The target is a DUF1877 family protein from Corynebacterium.

Target sequence: MSVGVFFRLSDAEVSPLLNFDGCGKQLVQFLSDMQEQYVDSACEVDTAWDPIHCSLNPFEENQPLDHKAVVSGAHCLLDDIHIGWVTHLDPEQVKKVHSFLDELTDERFTRCYNVMPENLRNPEYGPQECASALGWLEKLRVFYGLAAQESKHVIFSVAF

Starting binder: MEERKKILSEKFGEEIDYLYYLIVENGRDLDKNDEMWIFFRFRRIFEDMGASEELLEIYDEYFLELLEFKNQ

In silico complex, binder last:
Amino acid sequence: MSVGVFFRLSDAEVSPLLNFDGCGKQLVQFLSDMQEQYVDSACEVDTAWDPIHCSLNPFEENQPLDHKAVVSGAHCLLDDIHIGWVTHLDPEQVKKVHSFLDELTDERFTRCYNVMPENLRNPEYGPQECASALGWLEKLRVFYGLAAQESKHVIFSVAF
Amino acid sequence: MEERKKILSEKFGEEIDYLYYLIVENGRDLDKNDEMWIFFRFRRIFEDMGASEELLEIYDEYFLELLEFKNQ
């Protein structure tokens, strides 16, 4: 099960990641160390990033950047299926994502989740997956609010 | 690619058909983030349906082959 983590980082803190001169494994290790060091800057969402992203981004349709960027960011720093997936949002993009999340009601999210094809939902726990995702979405909404208020970058990471 | 598709389809036929449609036939321009997201979503579904580690590794390689095939 792939656990997702979001980091809210200042310009100084994000700079080494944007200019990273190592391999993908070293990048993932760098983020793992950062998570331990910057506990207050990290938002752990377990596996909920996946159903959240799928609810906001139906596979067959392109969505506005604000929808995609909630989880998948705008710039890809790592896209190696054997190592991990790391993405980035700059502070202007973070503010747009926060505005979208502020307007996103639980009712609208639930409708989006239920439009997902049934074979792309947990077949045994679909309603429980949606309810769980709503709880984690609230944690993520609070996180993006802090990131926007602080004019921070956001890094999303999933690693093997 | 056809061998891995056959193996995966024995248990996940509908899912693999939909994956093929999304990557190869849909015509939507997928960026790198879209590809990673699709990869992880299908992998999680197969895990939840009880796929062995060996079968998941076959999926991983099949996904990479699909991306190469799409770009031909």

However plausible they look, the structures and binding effects described here are computed predictions, not measurements.

## Mutant 1

In binder helix 2, Glu15 grazes target Asn119. What does changing glutamate 15 to asparagine do?

Result: The mutant ranks about level with the starting design, which remains the incumbent, or best so far. Asn15 hydrogen-bonds to the Asn119 backbone, perhaps merely replacing a bond to water.

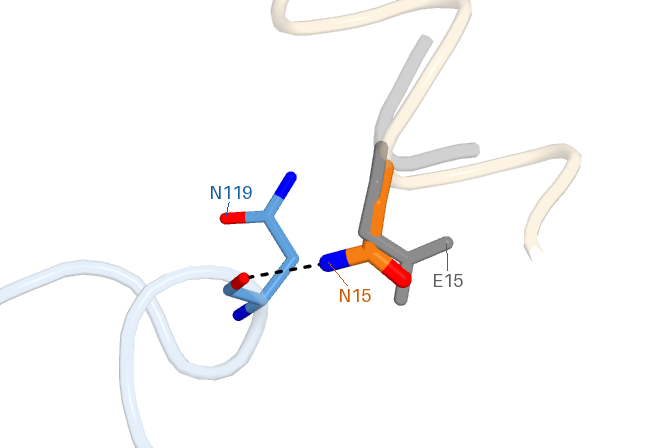
Glutamate 15 to asparagine beside target Asn119, with the old side chain gray, the new orange and the target blue. Only one of the repeated predictions is pictured each time, with dashes for its possible hydrogen bonds; a bond that most other predictions lack is treated as absent in the text.

## Mutant 2

Binder loop residue Asp31 forms a salt bridge with target Lys68. How does aspartate 31 to threonine fare?

Result: The edit is predicted to be harmless but is not kept. Thr31 has no lasting target contact, suggesting that this bridge is dispensable.

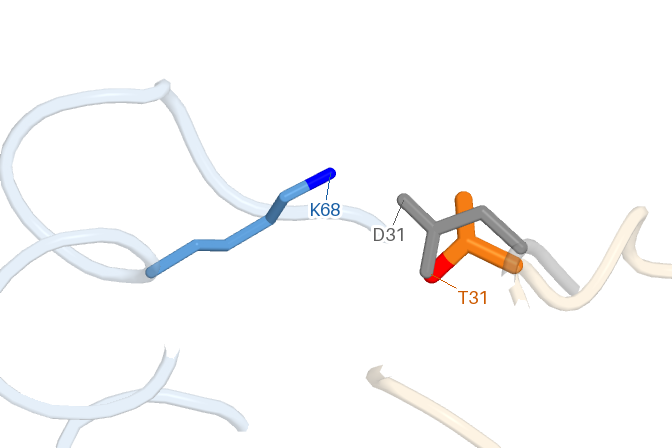
Aspartate 31 to threonine, with target Lys68.

## Mutant 3

Asn26, in binder helix 2, brushes target Phe59 and Glu60. What follows from asparagine 26 to glutamine?

Result: The ranking hardly moves, and the incumbent stays. The longer amide still only skims both residues.

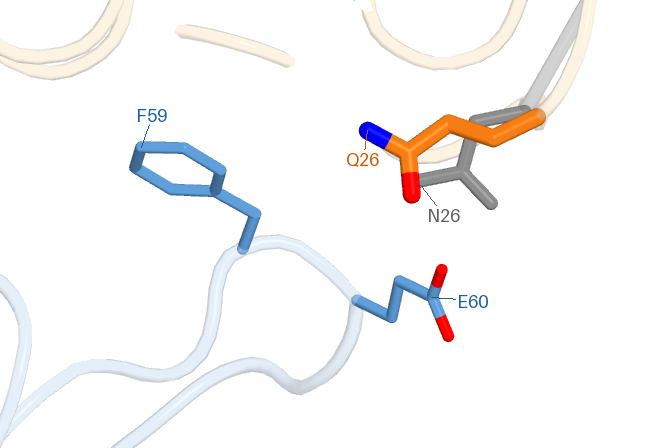
Asparagine 26 to glutamine, with target Phe59 and Glu60.

## Mutant 4

Leu64, in binder helix 4, rests against target Ile81. What happens with leucine 64 to threonine?

Result: The prediction is about even, so leucine stays. The smaller, more polar threonine scarcely reaches target Ile81 and His82, implying that this packing contributes little.

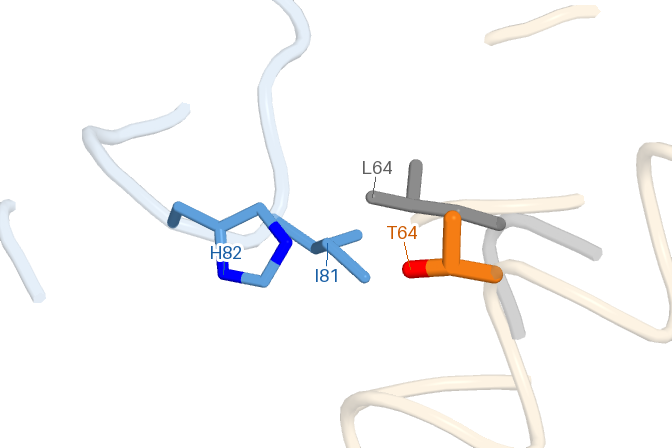
Leucine 64 to threonine, with target Ile81 and His82.

## Mutant 5

In binder helix 3, Phe39 lies against target Ile81 and Phe160. What does phenylalanine 39 to threonine do?

Result: This mutant is predicted to bind more tightly and becomes the incumbent. Thr39 retains only Ile81. Binder Met36 picks up target Asp80 and Phe160, while binder Phe40 loses target Trp85 and Val158. These mixed changes do not clearly explain the gain.

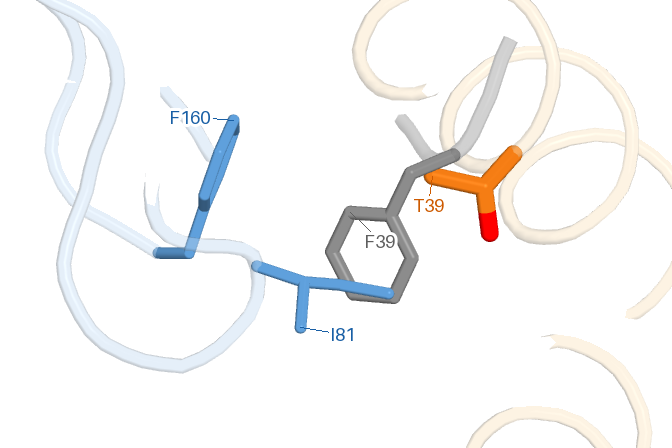
Phenylalanine 39 to threonine, with target Ile81 and Phe160.

## Mutant 6

Asp48, in binder helix 3, hydrogen-bonds to target Asn122. How does aspartate 48 to asparagine compare?

Result: It comes out far behind in the prediction and is dropped. The neutral amide bonds to the backbone of target Asn119 and Arg121, the binder shifts, and its Tyr18 leaves target Pro117 and Leu120. That rearrangement may account for the loss.

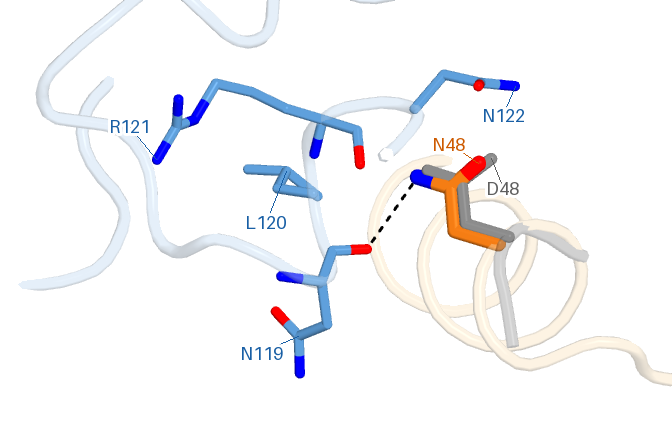
Aspartate 48 to asparagine near target Asn119 through Asn122, with the old binder overlaid on the new pose.

## Mutant 7

Tyr18, in binder helix 2, hydrogen-bonds to target Glu60 and leans on Pro117 and Leu120. What comes of tyrosine 18 to arginine?

Result: The mutant ranks far worse, so tyrosine stays. Arg18 forms a salt bridge with Glu60 but gives up the nonpolar contacts. Charge pairing apparently cannot replace the ring's packing.

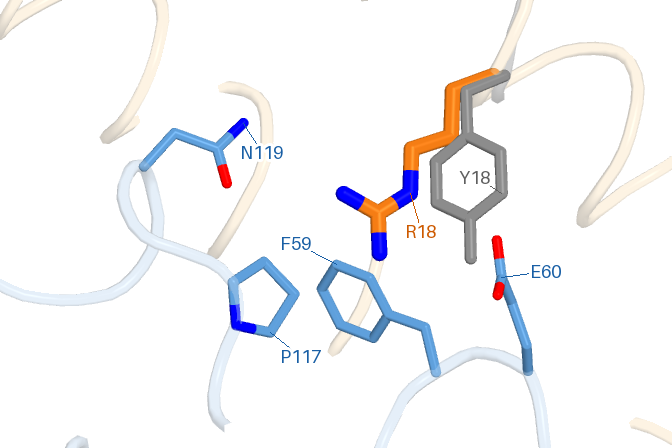
Tyrosine 18 to arginine near target Glu60 and Pro117, with the old binder overlaid on the new pose.

## Mutant 8

Trp37, in binder helix 3, hydrogen-bonds to target His53 and also contacts Cys54, Asn57, Phe59 and Trp85. What does tryptophan 37 to alanine do?

Result: The edit is predicted to be helpful and is carried forward. Ala37 only grazes target Asp50, His53, Phe59 and Trp85, but hydrogen bonds appear from binder Asn33 to the target Ser72 backbone and from binder Glu61 to target His82. Removing the bulky ring may let the binder settle more comfortably.

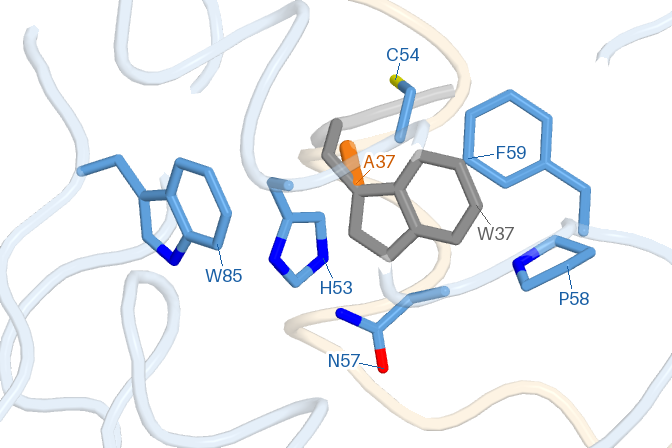
Tryptophan 37 to alanine, with target His53, Cys54, Asn57, Phe59 and Trp85.

## Mutant 9

With Ala37 in place, binder Tyr18 still engages target Glu60, Pro117 and Leu120. How does tyrosine 18 to arginine fare here?

Result: The mutant is predicted to bind more weakly and is set aside. Arg18 again offers only a salt bridge to Glu60, reinforcing the inference that this patch prefers a ring.

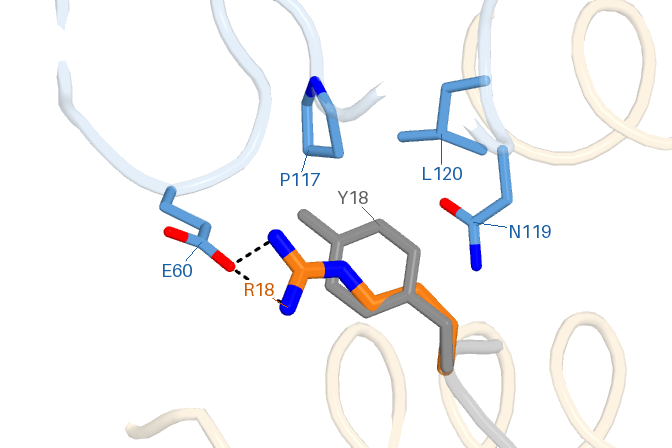
Tyrosine 18 to arginine, with target Glu60, Pro117 and Leu120.

## Mutant 10

Binder Asp48 now sits near target Glu129, another negative charge. What does aspartate 48 to asparagine do in this setting?

Result: It ranks about the same and is not adopted. Asn48 removes the like-charge pairing and rests against target Asn122. The earlier penalty therefore seems to depend on the surrounding interface.

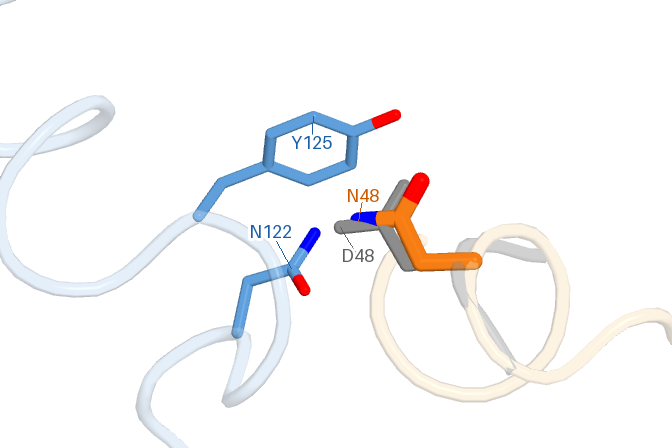
Aspartate 48 to asparagine, with target Asn122 and Tyr125.

## Mutant 11

Early in binder helix 3, Asn33 hydrogen-bonds to target Trp85 and the Ser72 backbone. What follows from asparagine 33 to tryptophan?

Result: The edit is predicted to be harmful, and the incumbent stands. Trp33 spreads across target Ser72, Ala74, His75, Cys76 and Trp85 without those hydrogen bonds. A small, well-placed amide probably matters more here than broad coverage.

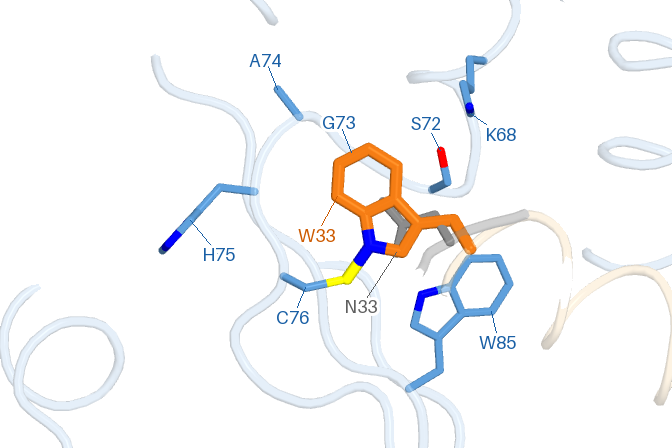
Asparagine 33 to tryptophan, with target Ser72 through Cys76 and Trp85.

## Mutant 12

Thr39, in binder helix 3, now makes only glancing contact with target Ile81. What happens with threonine 39 to tyrosine?

Result: The mutant comes out ahead in the prediction and takes over as incumbent. Tyr39 presses against Ile81, binder Phe40 regains target Val158, and binder Leu64 reaches target His82. Fuller packing may help, but since removing a ring here was favorable earlier, the benefit could depend on Ala37 or on tyrosine's hydroxyl.

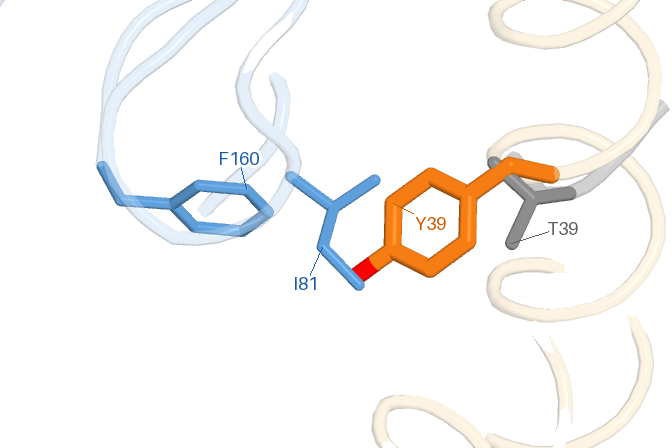
Threonine 39 to tyrosine, with target Ile81 and Phe160.

## Mutant 13

Binder loop residue Leu30 lightly touches target Phe59. What does leucine 30 to glycine do?

Result: The mutant is predicted to bind far more weakly and is discarded. Gly30 has no persistent target contact, binder Tyr18 loses target Asn119, and binder Arg41 loses its packing against target Leu120. Leucine's slight contact hardly explains so large an effect; flexible glycine may loosen the loop that positions both helices.

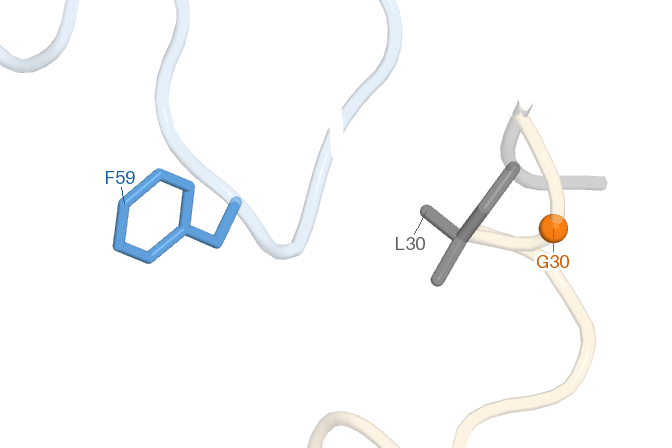
Leucine 30 to glycine, with target Phe59.

## Mutant 14

Arg41, in binder helix 3, forms salt bridges with target Asp50 and Glu129, hydrogen-bonds to the Leu120 backbone, and contacts Cys54 and Phe59. How does arginine 41 to histidine compare?

Result: The two rank about equally, so arginine remains. His41 loses the salt bridges but keeps the packing and backbone bond, and hydrogen-bonds to Asp50. A new salt bridge between binder Lys32 and target Asp79 may also compensate.

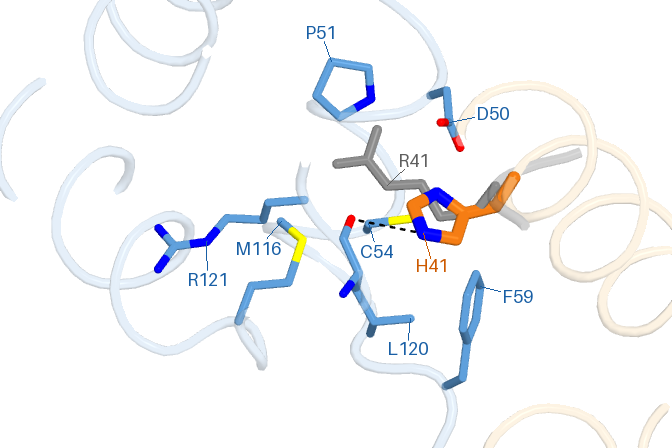
Arginine 41 to histidine, with target Asp50, Cys54, Phe59 and Leu120.

## Mutant 15

Lys32, at the start of binder helix 3, lies against target Asp79. What comes of lysine 32 to glutamate?

Result: The charge reversal is predicted to be harmless but is not retained. Glu32 contacts target Cys76 as well as Asp79, suggesting that charge matters little here.

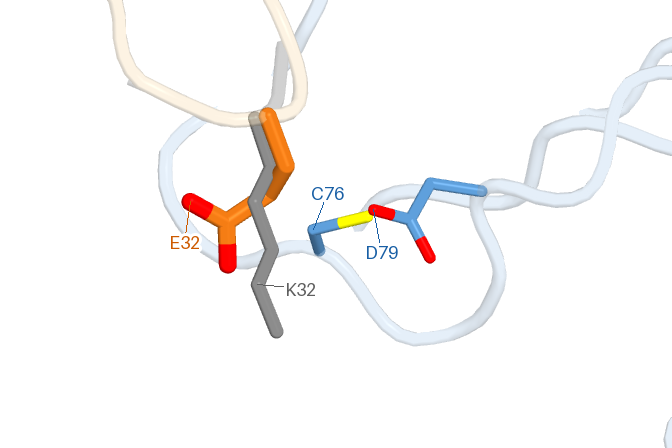
Lysine 32 to glutamate, with target Cys76 and Asp79.

## Mutant 16

Glu68, in binder helix 4, has no regular partner on the target. What does glutamate 68 to alanine do?

Result: The ranking is essentially unchanged, and the incumbent stays. Ala68 also lacks a partner, as expected for a position outside the interface.

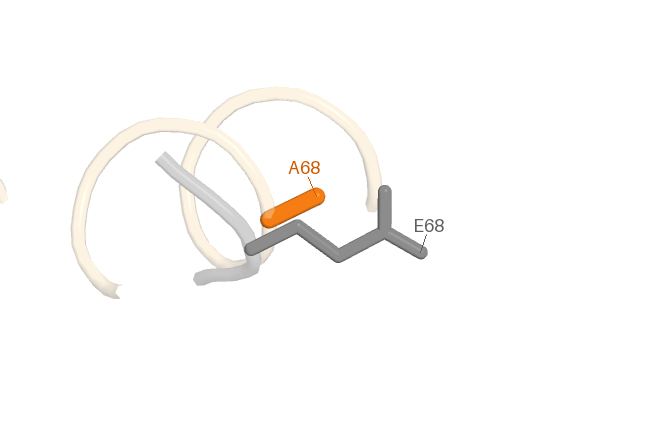
Glutamate 68 to alanine, with no target residue near enough to draw.

## What the target wants

The best design is mutant 12, which ranks far better than the start. Its net edits are tryptophan 37 to alanine and phenylalanine 39 to tyrosine.

Final binder: MEERKKILSEKFGEEIDYLYYLIVENGRDLDKNDEMAIYFRFRRIFEDMGASEELLEIYDEYFLELLEFKNQ

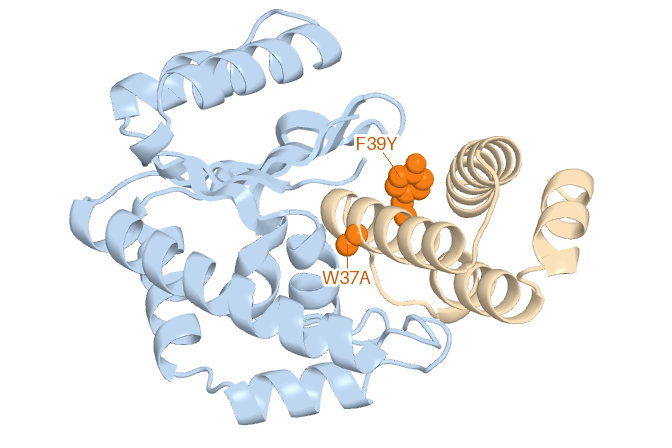
The final complex, with the target pale blue, the binder pale orange, and the changed side chains, Ala37 and Tyr39, as orange spheres.

The predictions favor a binder whose helix 3 lays nonpolar side chains against the target without crowding it. That means a small alanine at 37 beside target Trp85 and, in its company, tyrosine at 39 against target Ile81. Binder Met36, Ile38 and Phe40 extend this modelled surface over target Trp49, Phe59, Ile81, Trp85 and Phe160, though no edit tests them.

Around that core, the predictions favor an aromatic hydrogen-bonding residue at binder position 18, facing target Glu60, Pro117 and Leu120. They also favor a small amide at 33 for target Ser72 and Trp85, and leucine at loop position 30. Position 41 accepts arginine or histidine, both able to pack and to bond with target Asp50, while the charges at 15, 31 and 32 appear individually dispensable.

The edits to avoid, on these predictions, are arginine at 18, glycine at 30 and tryptophan at 33. Asparagine at 48 is neutral at best and very costly in the design carrying Trp37 and Thr39.